# Mutating a minibinder against ribosome-binding factor A

The target is ribosome-binding factor A: MESKRQQKFAGLLQEELAAVFQKEGAAYLPNTLVTITKVRVSPDLAVAKVYLSFLNTSNTTLSVNTVNAHAGEIRYKLGSRIRHQARVVPTLTFFLDDTNEYVEHMDKIFDKISRERKDDELSEDVGSPDHDDEAKAV

The starting binder is: QPFFVIDLNKFLKMSEKEKIREIAEFFYYFYLANKPEKFSEKEIYKLIKKFLRKFGFSEKKADEAFEEFLKLLEQ

Predicted structure:
């Protein structure tokens, strides 16, 4: 369990990283839809794990690897934004938050739905009944 | 901007109405940046549904978000 200090700092980082990506992410990955799902910080606040989910790319591993290749530059820009709020700018490592369980489940459901829905391209029905809530619920 | 980001923590704290508006605006700007030749409106609907399912939201909200997206296009 993370402390309140870790939770507060993680929340700050998530908001500020979103702003960094919003302004400058195109330099790394143009035309990308990304969600920052979670940030977790070490107890000493020196290391941050940033979890990303990519929506519109066929190669999410390449996307996350590209972001990690720029982690130092992203950290520098993050530091410029939080300099007056934080003593330490954490090192950043980016991870996919497209776990096999969620992505595999979605892929199987889409395959079944696509076979069942041939005539209405406007409606892409997801036949999963709000499906596996225990792992991927809001 | 061709890079579009959602802060999921902030998104989850929004009201349902705010979530619908946020989704619609997010995909509206994505659609404008890509022009219809790269993405049809039907493809945007698919992306909205994919987003909602990936994060455990009801698929029924996809219709609401897409209607808001269409309203933004009419402006």
């Amino acid at each position: 369990m993370e402390s309140k200090r870790q939770q507060k700092f993680a929340g700050l980082l998530q908001e500020e990283l979103a702003a960094v990506f919003q302004k400058e992410g195109a330099a790394y990955l143009p035309n990308t839809l990304v969600t920052i799902t979670k940030v977790r910080v070490s107890p000493d606040l020196a290391v941050a794990k940033v979890y990303l989910s990519f929506l519109n790319t066929s190669n999410t591993t390449l996307s996350v690897n590209t972001v990690n290749a720029h982690a130092g530059e992203i950290r520098y820009k993050l530091g410029s934004r939080i300099r007056h709020q934080a003593r330490v700018v954490p090192t950043l490592t980016f991870f996919l938050d497209d776990t096999n369980e969620y992505v595999e489940h979605m892929d199987k459901i889409f395959d079944k739905i696509s076979r069942e829905r041939k005539d209405d391209e406007l409606s892409e029905d997801v036949g999963s009944p709000d499906h596996d809530d225990e792992a991927k619920a809001v | 901007q061709p890079f579009f980001v959602i802060d999921l923590n902030k998104f989850l704290k929004m009201s349902e109405k705010e979530k619908i508006r946020e989704i619609a605006e997010f995909f509206y700007y994505f659609y404008l940046a890509n022009k219809p030749e790269k993405f049809s409106e039907k493809e945007i609907y698919k992306l909205i549904k994919k987003f909602l399912r990936k994060f455990g939201f009801s698929e029924k909200k996809a219709d609401e978000a897409f209607e808001e997206f269409l309203k933004l296009l009419e402006q």

Every structure and binding outcome here is a computational prediction, not a measurement.

## P2N and L47M

Binder P2 makes a backbone hydrogen bond with target N31, while L47, in the binder's third helix, rests against target L55. What do asparagine and methionine do here?

They are predicted to be neutral, so the starting binder remains the parent sequence. N2 adds a backbone bond to target T32, M47 moves to target N56, and binder K54 loses a hydrogen bond. Gains and losses may cancel.

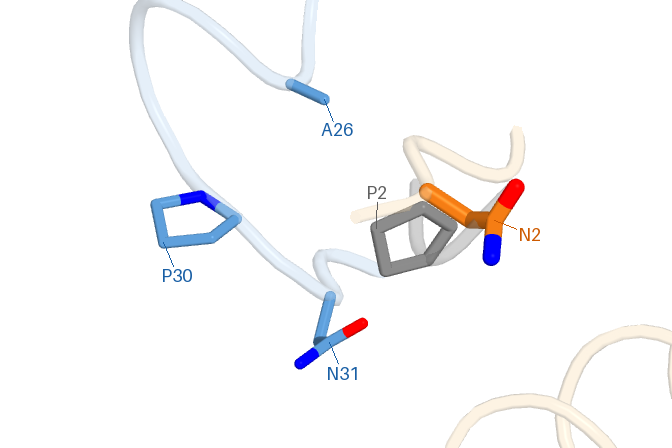
P2N near target P30 and N31, with the old side chain gray, the new orange and target residues blue. The close-ups each come from a single predicted structure, whose polar contacts are dashed; the description keeps to bonds found in a majority of the models.

## Q1S and V5H

Binder Q1 grazes target A26, and V5, on the binder's strand, nestles among target A18, F21, Q22, V34 and I36. How do serine and histidine fare?

The pair is predicted to be strongly deleterious, and no reliable pose emerges. Polar histidine may suit that largely hydrophobic patch poorly.

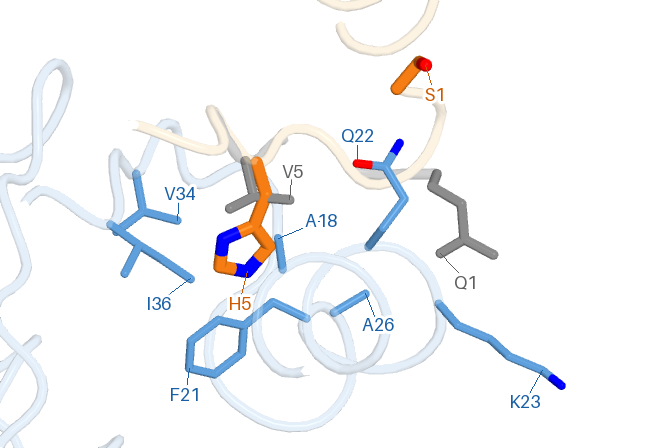
V5H and Q1S, overlaid on the parent's pose, near target F21, A26 and V34.

## Y45H, K49H, K54V and S58H

Among these binder residues, only K54 holds the target steadily, hydrogen bonding to its S53 and F54 and forming a salt bridge with its D98. What if all four change?

This is expected to hurt badly, and the pose is uncertain. Losing lysine's polar contacts is one plausible cause.

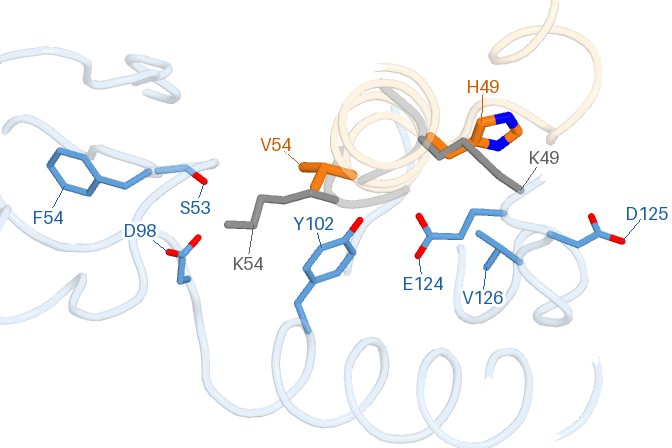
K54V and K49H, overlaid on the parent's pose, near target S53, F54 and D98.

## F4K, L8P, K50I and K54R

Binder F4 pairs its backbone with target T32 and V34, and L8 does so with target I36. K50 brushes target L55, and K54 bridges to target D98. What follows from replacing them together?

Much weaker binding is predicted, without a dependable pose. Proline lacks a backbone NH and could disrupt the pairing, though the other mutations may contribute.

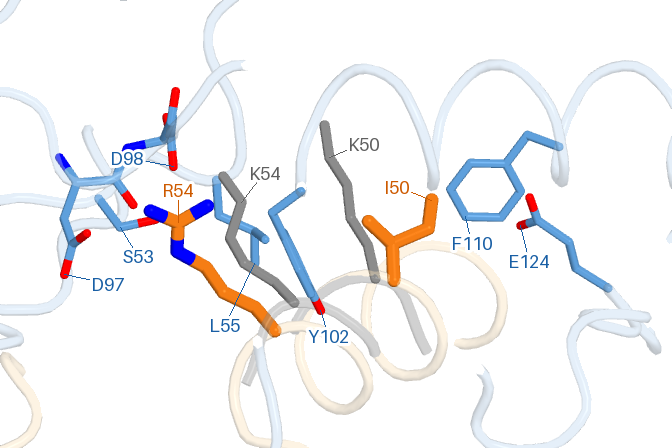
K54R and K50I, overlaid on the parent's pose, near target S53, L55 and D98.

## F3Y, D7S, F26L and R53K

Binder F3 sits among target F21, G25, A26, L29, T32 and V34. D7 bonds to target Q14, F26 touches target L33, and R53 has no steady partner. Do these substitutions matter?

Together they are predicted to be harmless. Y3 bonds to the target backbone and S7 reaches target E15, perhaps offsetting lost packing elsewhere and a lost backbone bond to target T32.

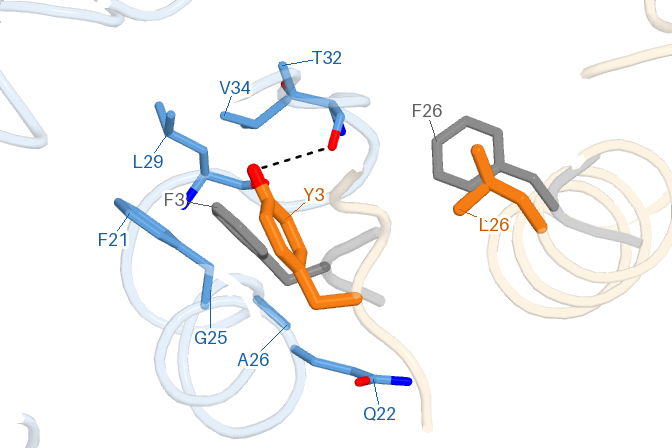
F3Y and F26L near target F21, L29 and T32.

## F4Y and L12Y

Besides its backbone pairing, binder F4 leans on target L33, while L12 makes no lasting contact. What about tyrosine at both?

The design is predicted to be harmful. With no trustworthy pose, contacts cannot explain why.

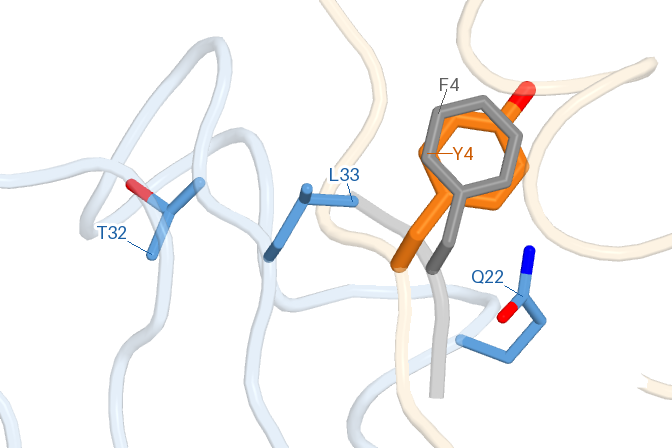
F4Y near target Q22, T32 and L33.

## R53I and K54M

Binder R53 has no steady partner, whereas K54 engages target S53, F54 and D98. How does the helix do with two hydrophobic replacements?

It is expected to hurt greatly, leaving the binder's placement unresolved. Methionine approximates lysine's length but cannot form its salt bridge, which may be the problem.

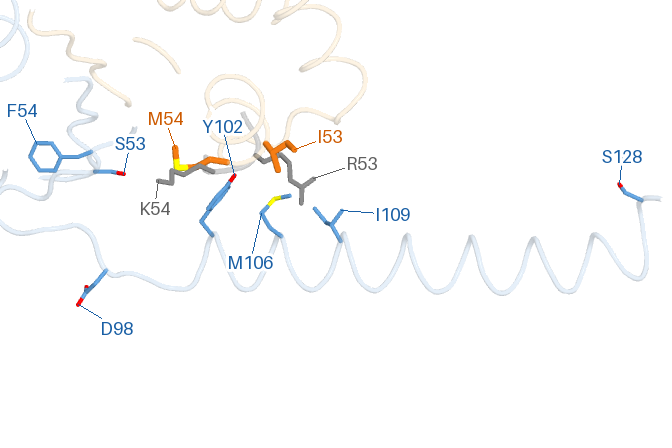
K54M and R53I near target S53, D98 and Y102.

## R53H and E59R

Neither binder R53 nor E59 consistently touches the target. Does altering their charges register?

The change is predicted to be neutral, probably because neither new residue engages the target. That tolerance at 53 points toward K54M as the previous design's liability.

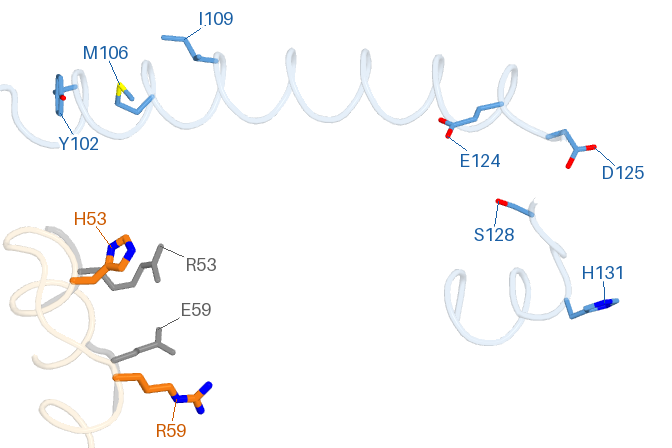
R53H and E59R with target Y102, M106 and E124.

## V5W and K49Y

Binder V5 occupies the patch around target F21 and I36, while K49 lacks stable contacts. What do two aromatic residues bring?

This design is predicted to bind far more weakly and has no convincing pose. Tryptophan, like histidine, may be too bulky for position 5.

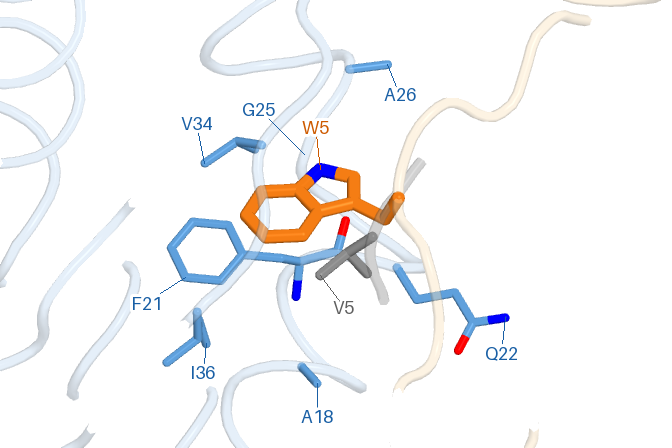
V5W among target A18, F21, V34 and I36.

## L8V, L12R, F26N and F39Y

Binder L8 lies against target T35 and T37, and F26 against target L33. L12 and F39 have no regular partners. Where do these four mutations lead?

They are predicted to be very harmful. The pose is uncertain, so reduced hydrophobic packing is only a possible explanation.

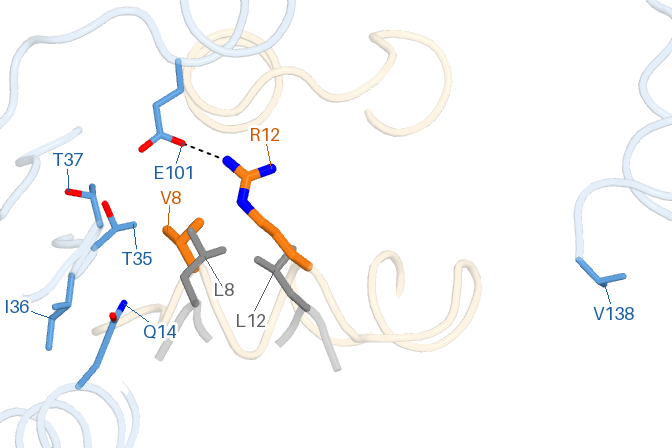
L8V and L12R near target T35, I36 and T37.

## F26Y, K42N, K49Q and F57W

Here only binder F26 has a steady contact, with target L33. What happens when it becomes tyrosine alongside three other mutations?

The predicted effect is neutral, and the parent sequence is still the original. Y26 keeps that contact and bonds to the backbone of target V34, possibly balancing binder F4's lost bond to target T32.

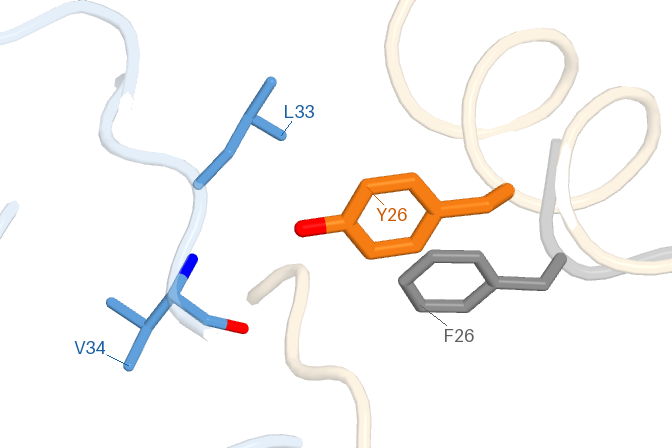
F26Y beside target L33 and V34.

## Q1S and P2N

Binder Q1 skims target A26, and P2 bonds to target N31. What comes of combining these two previously seen mutations?

The combination is predicted to be beneficial and becomes the parent sequence. S1 meets target P30, and N2 pairs with target N31 and T32, plausibly using the backbone NH that proline lacks. That extra bond also appears in the neutral design with L47M, so it may not be the whole explanation.

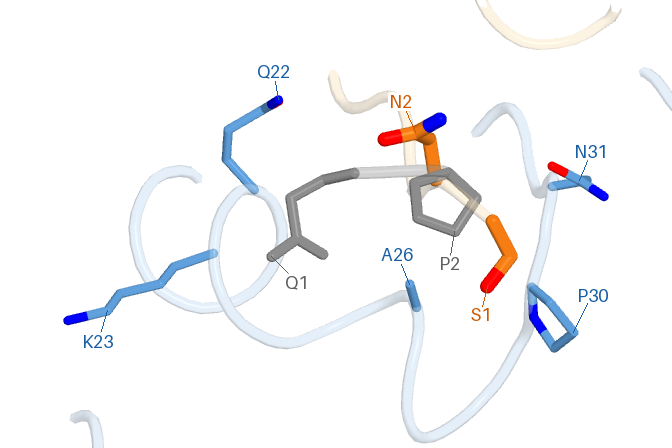
P2N and Q1S near target A26, P30 and N31.

## F3T and F39Y

Binder F3 fills the site around target F21, G25 and L29, while loop residue F39 just reaches target N56. What do a small polar threonine and a tyrosine do?

Much tighter binding is predicted, and both mutations join the parent sequence. T3 still contacts those three residues and hydrogen bonds to the backbone of target G25, A26 and L29. Its hydroxyl probably satisfies exposed backbone groups where the target helix ends. Y39 stays peripheral, suggesting T3 matters more, although neither is tested alone.

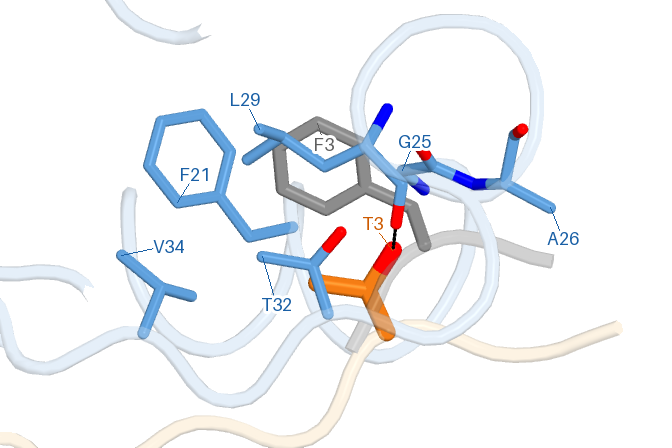
F3T among target F21, G25, A26 and L29.

## F4Y, F26I, E41K and K42D

Binder F4 and F26 both press on target L33, while E41 and K42 have no steady partners. How does this set compare with the new parent sequence?

It is expected to help, and all four mutations carry forward. Y4 preserves the strand contacts, I26 eases away from target L33, and binder N9 meets target Q14. These changes do not clearly explain the gain. F4Y's earlier result may reflect L12Y or the different parent.

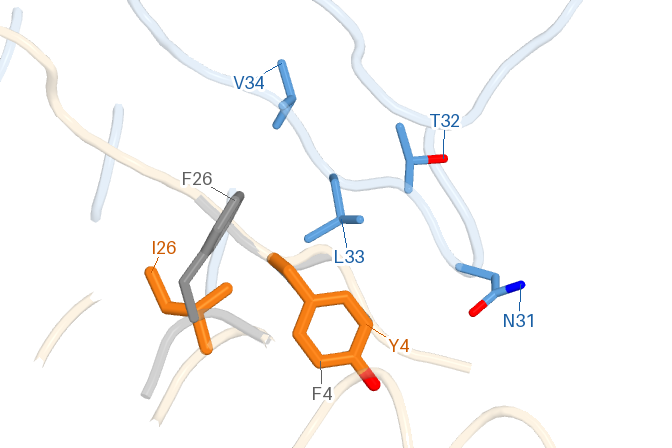
F4Y and F26I near target T32, L33 and V34.

## Y39L and F55I

Binder Y39 brushes target N56, and F55 covers target T35 and T37. What if both rings become aliphatic?

The swap is predicted to be deleterious. L39 touches target T57, but I55 only grazes target N100, and binder T3 and V5 lose some packing. Isoleucine may be too short to cover the two threonines.

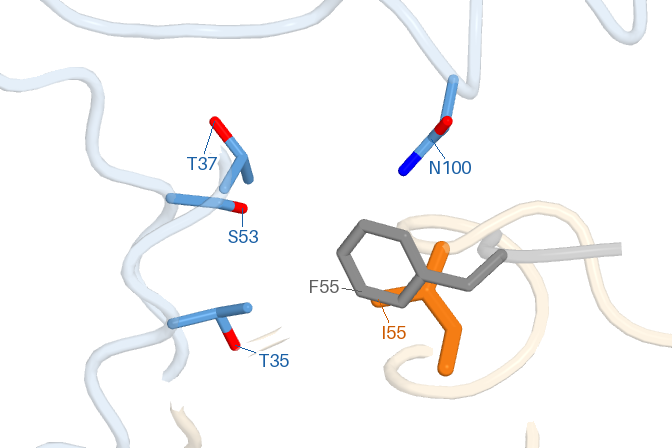
F55I near target T35, T37 and N100.

## S1R, T3M, Y4N and F55H

Binder S1 touches target N31, T3 bonds to the target's helix end, Y4 lies on target L33, and F55 spans target T35 and T37. What results from changing all four?

The design is predicted to be severely harmful. M3 packs into the site without threonine's hydrogen bonds, R1 turns to target Q22, N4 leaves target L33, and H55 retains only target T35. Backbone pairing with target N31 and T32 disappears, suggesting that the binder's strand frays.

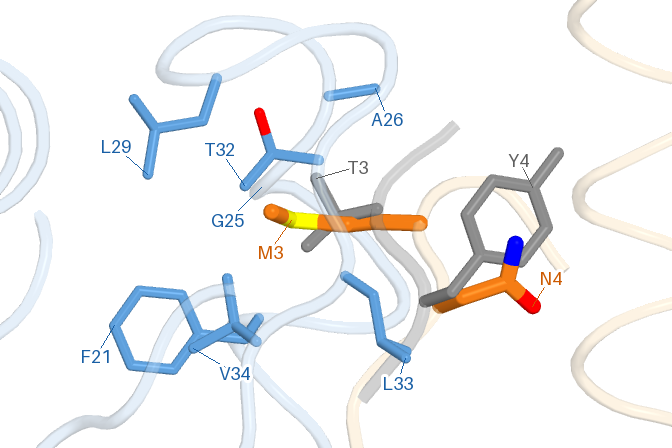
T3M and Y4N near target G25, L29 and L33.

## What the target wants

The best design carries Q1S, P2N, T3 in place of F3, F4Y, F26I, F39Y, E41K and K42D, and is predicted to bind far more tightly than the start: SNTYVIDLNKFLKMSEKEKIREIAEIFYYFYLANKPEKYSKDEIYKLIKKFLRKFGFSEKKADEAFEEFLKLLEQ

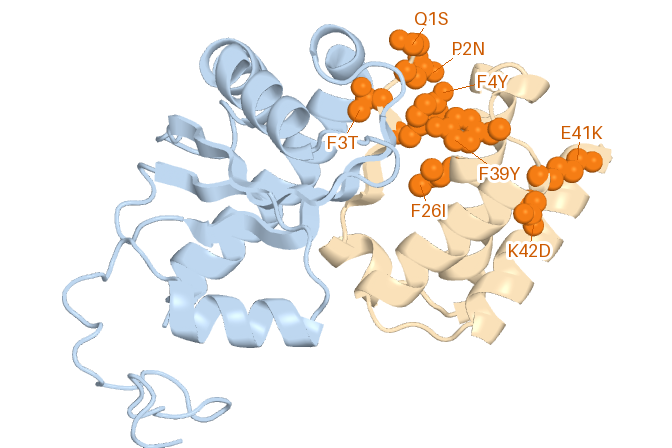
The final complex, with the target pale blue, the binder pale orange and mutated side chains as orange spheres.

The predictions favor a binder whose residues 2 to 8 pair, backbone to backbone, along target N31 to I36. They prefer a backbone NH at binder position 2, a small hydroxyl-bearing side chain at 3, an aromatic at 4 and compact valine at 5. From the binder's helices, they favor hydrophobic F27, F30, L47 and F51 over target L33 and L55, phenylalanine at 55 over target T35 and T37, and lysine at 54 near target S53, D97 and D98.

They argue against bulky rings at binder position 5, proline at 8, hydrophobic replacements at 54 and smaller side chains at 55. Because every design combines mutations, these single-position preferences remain inferences.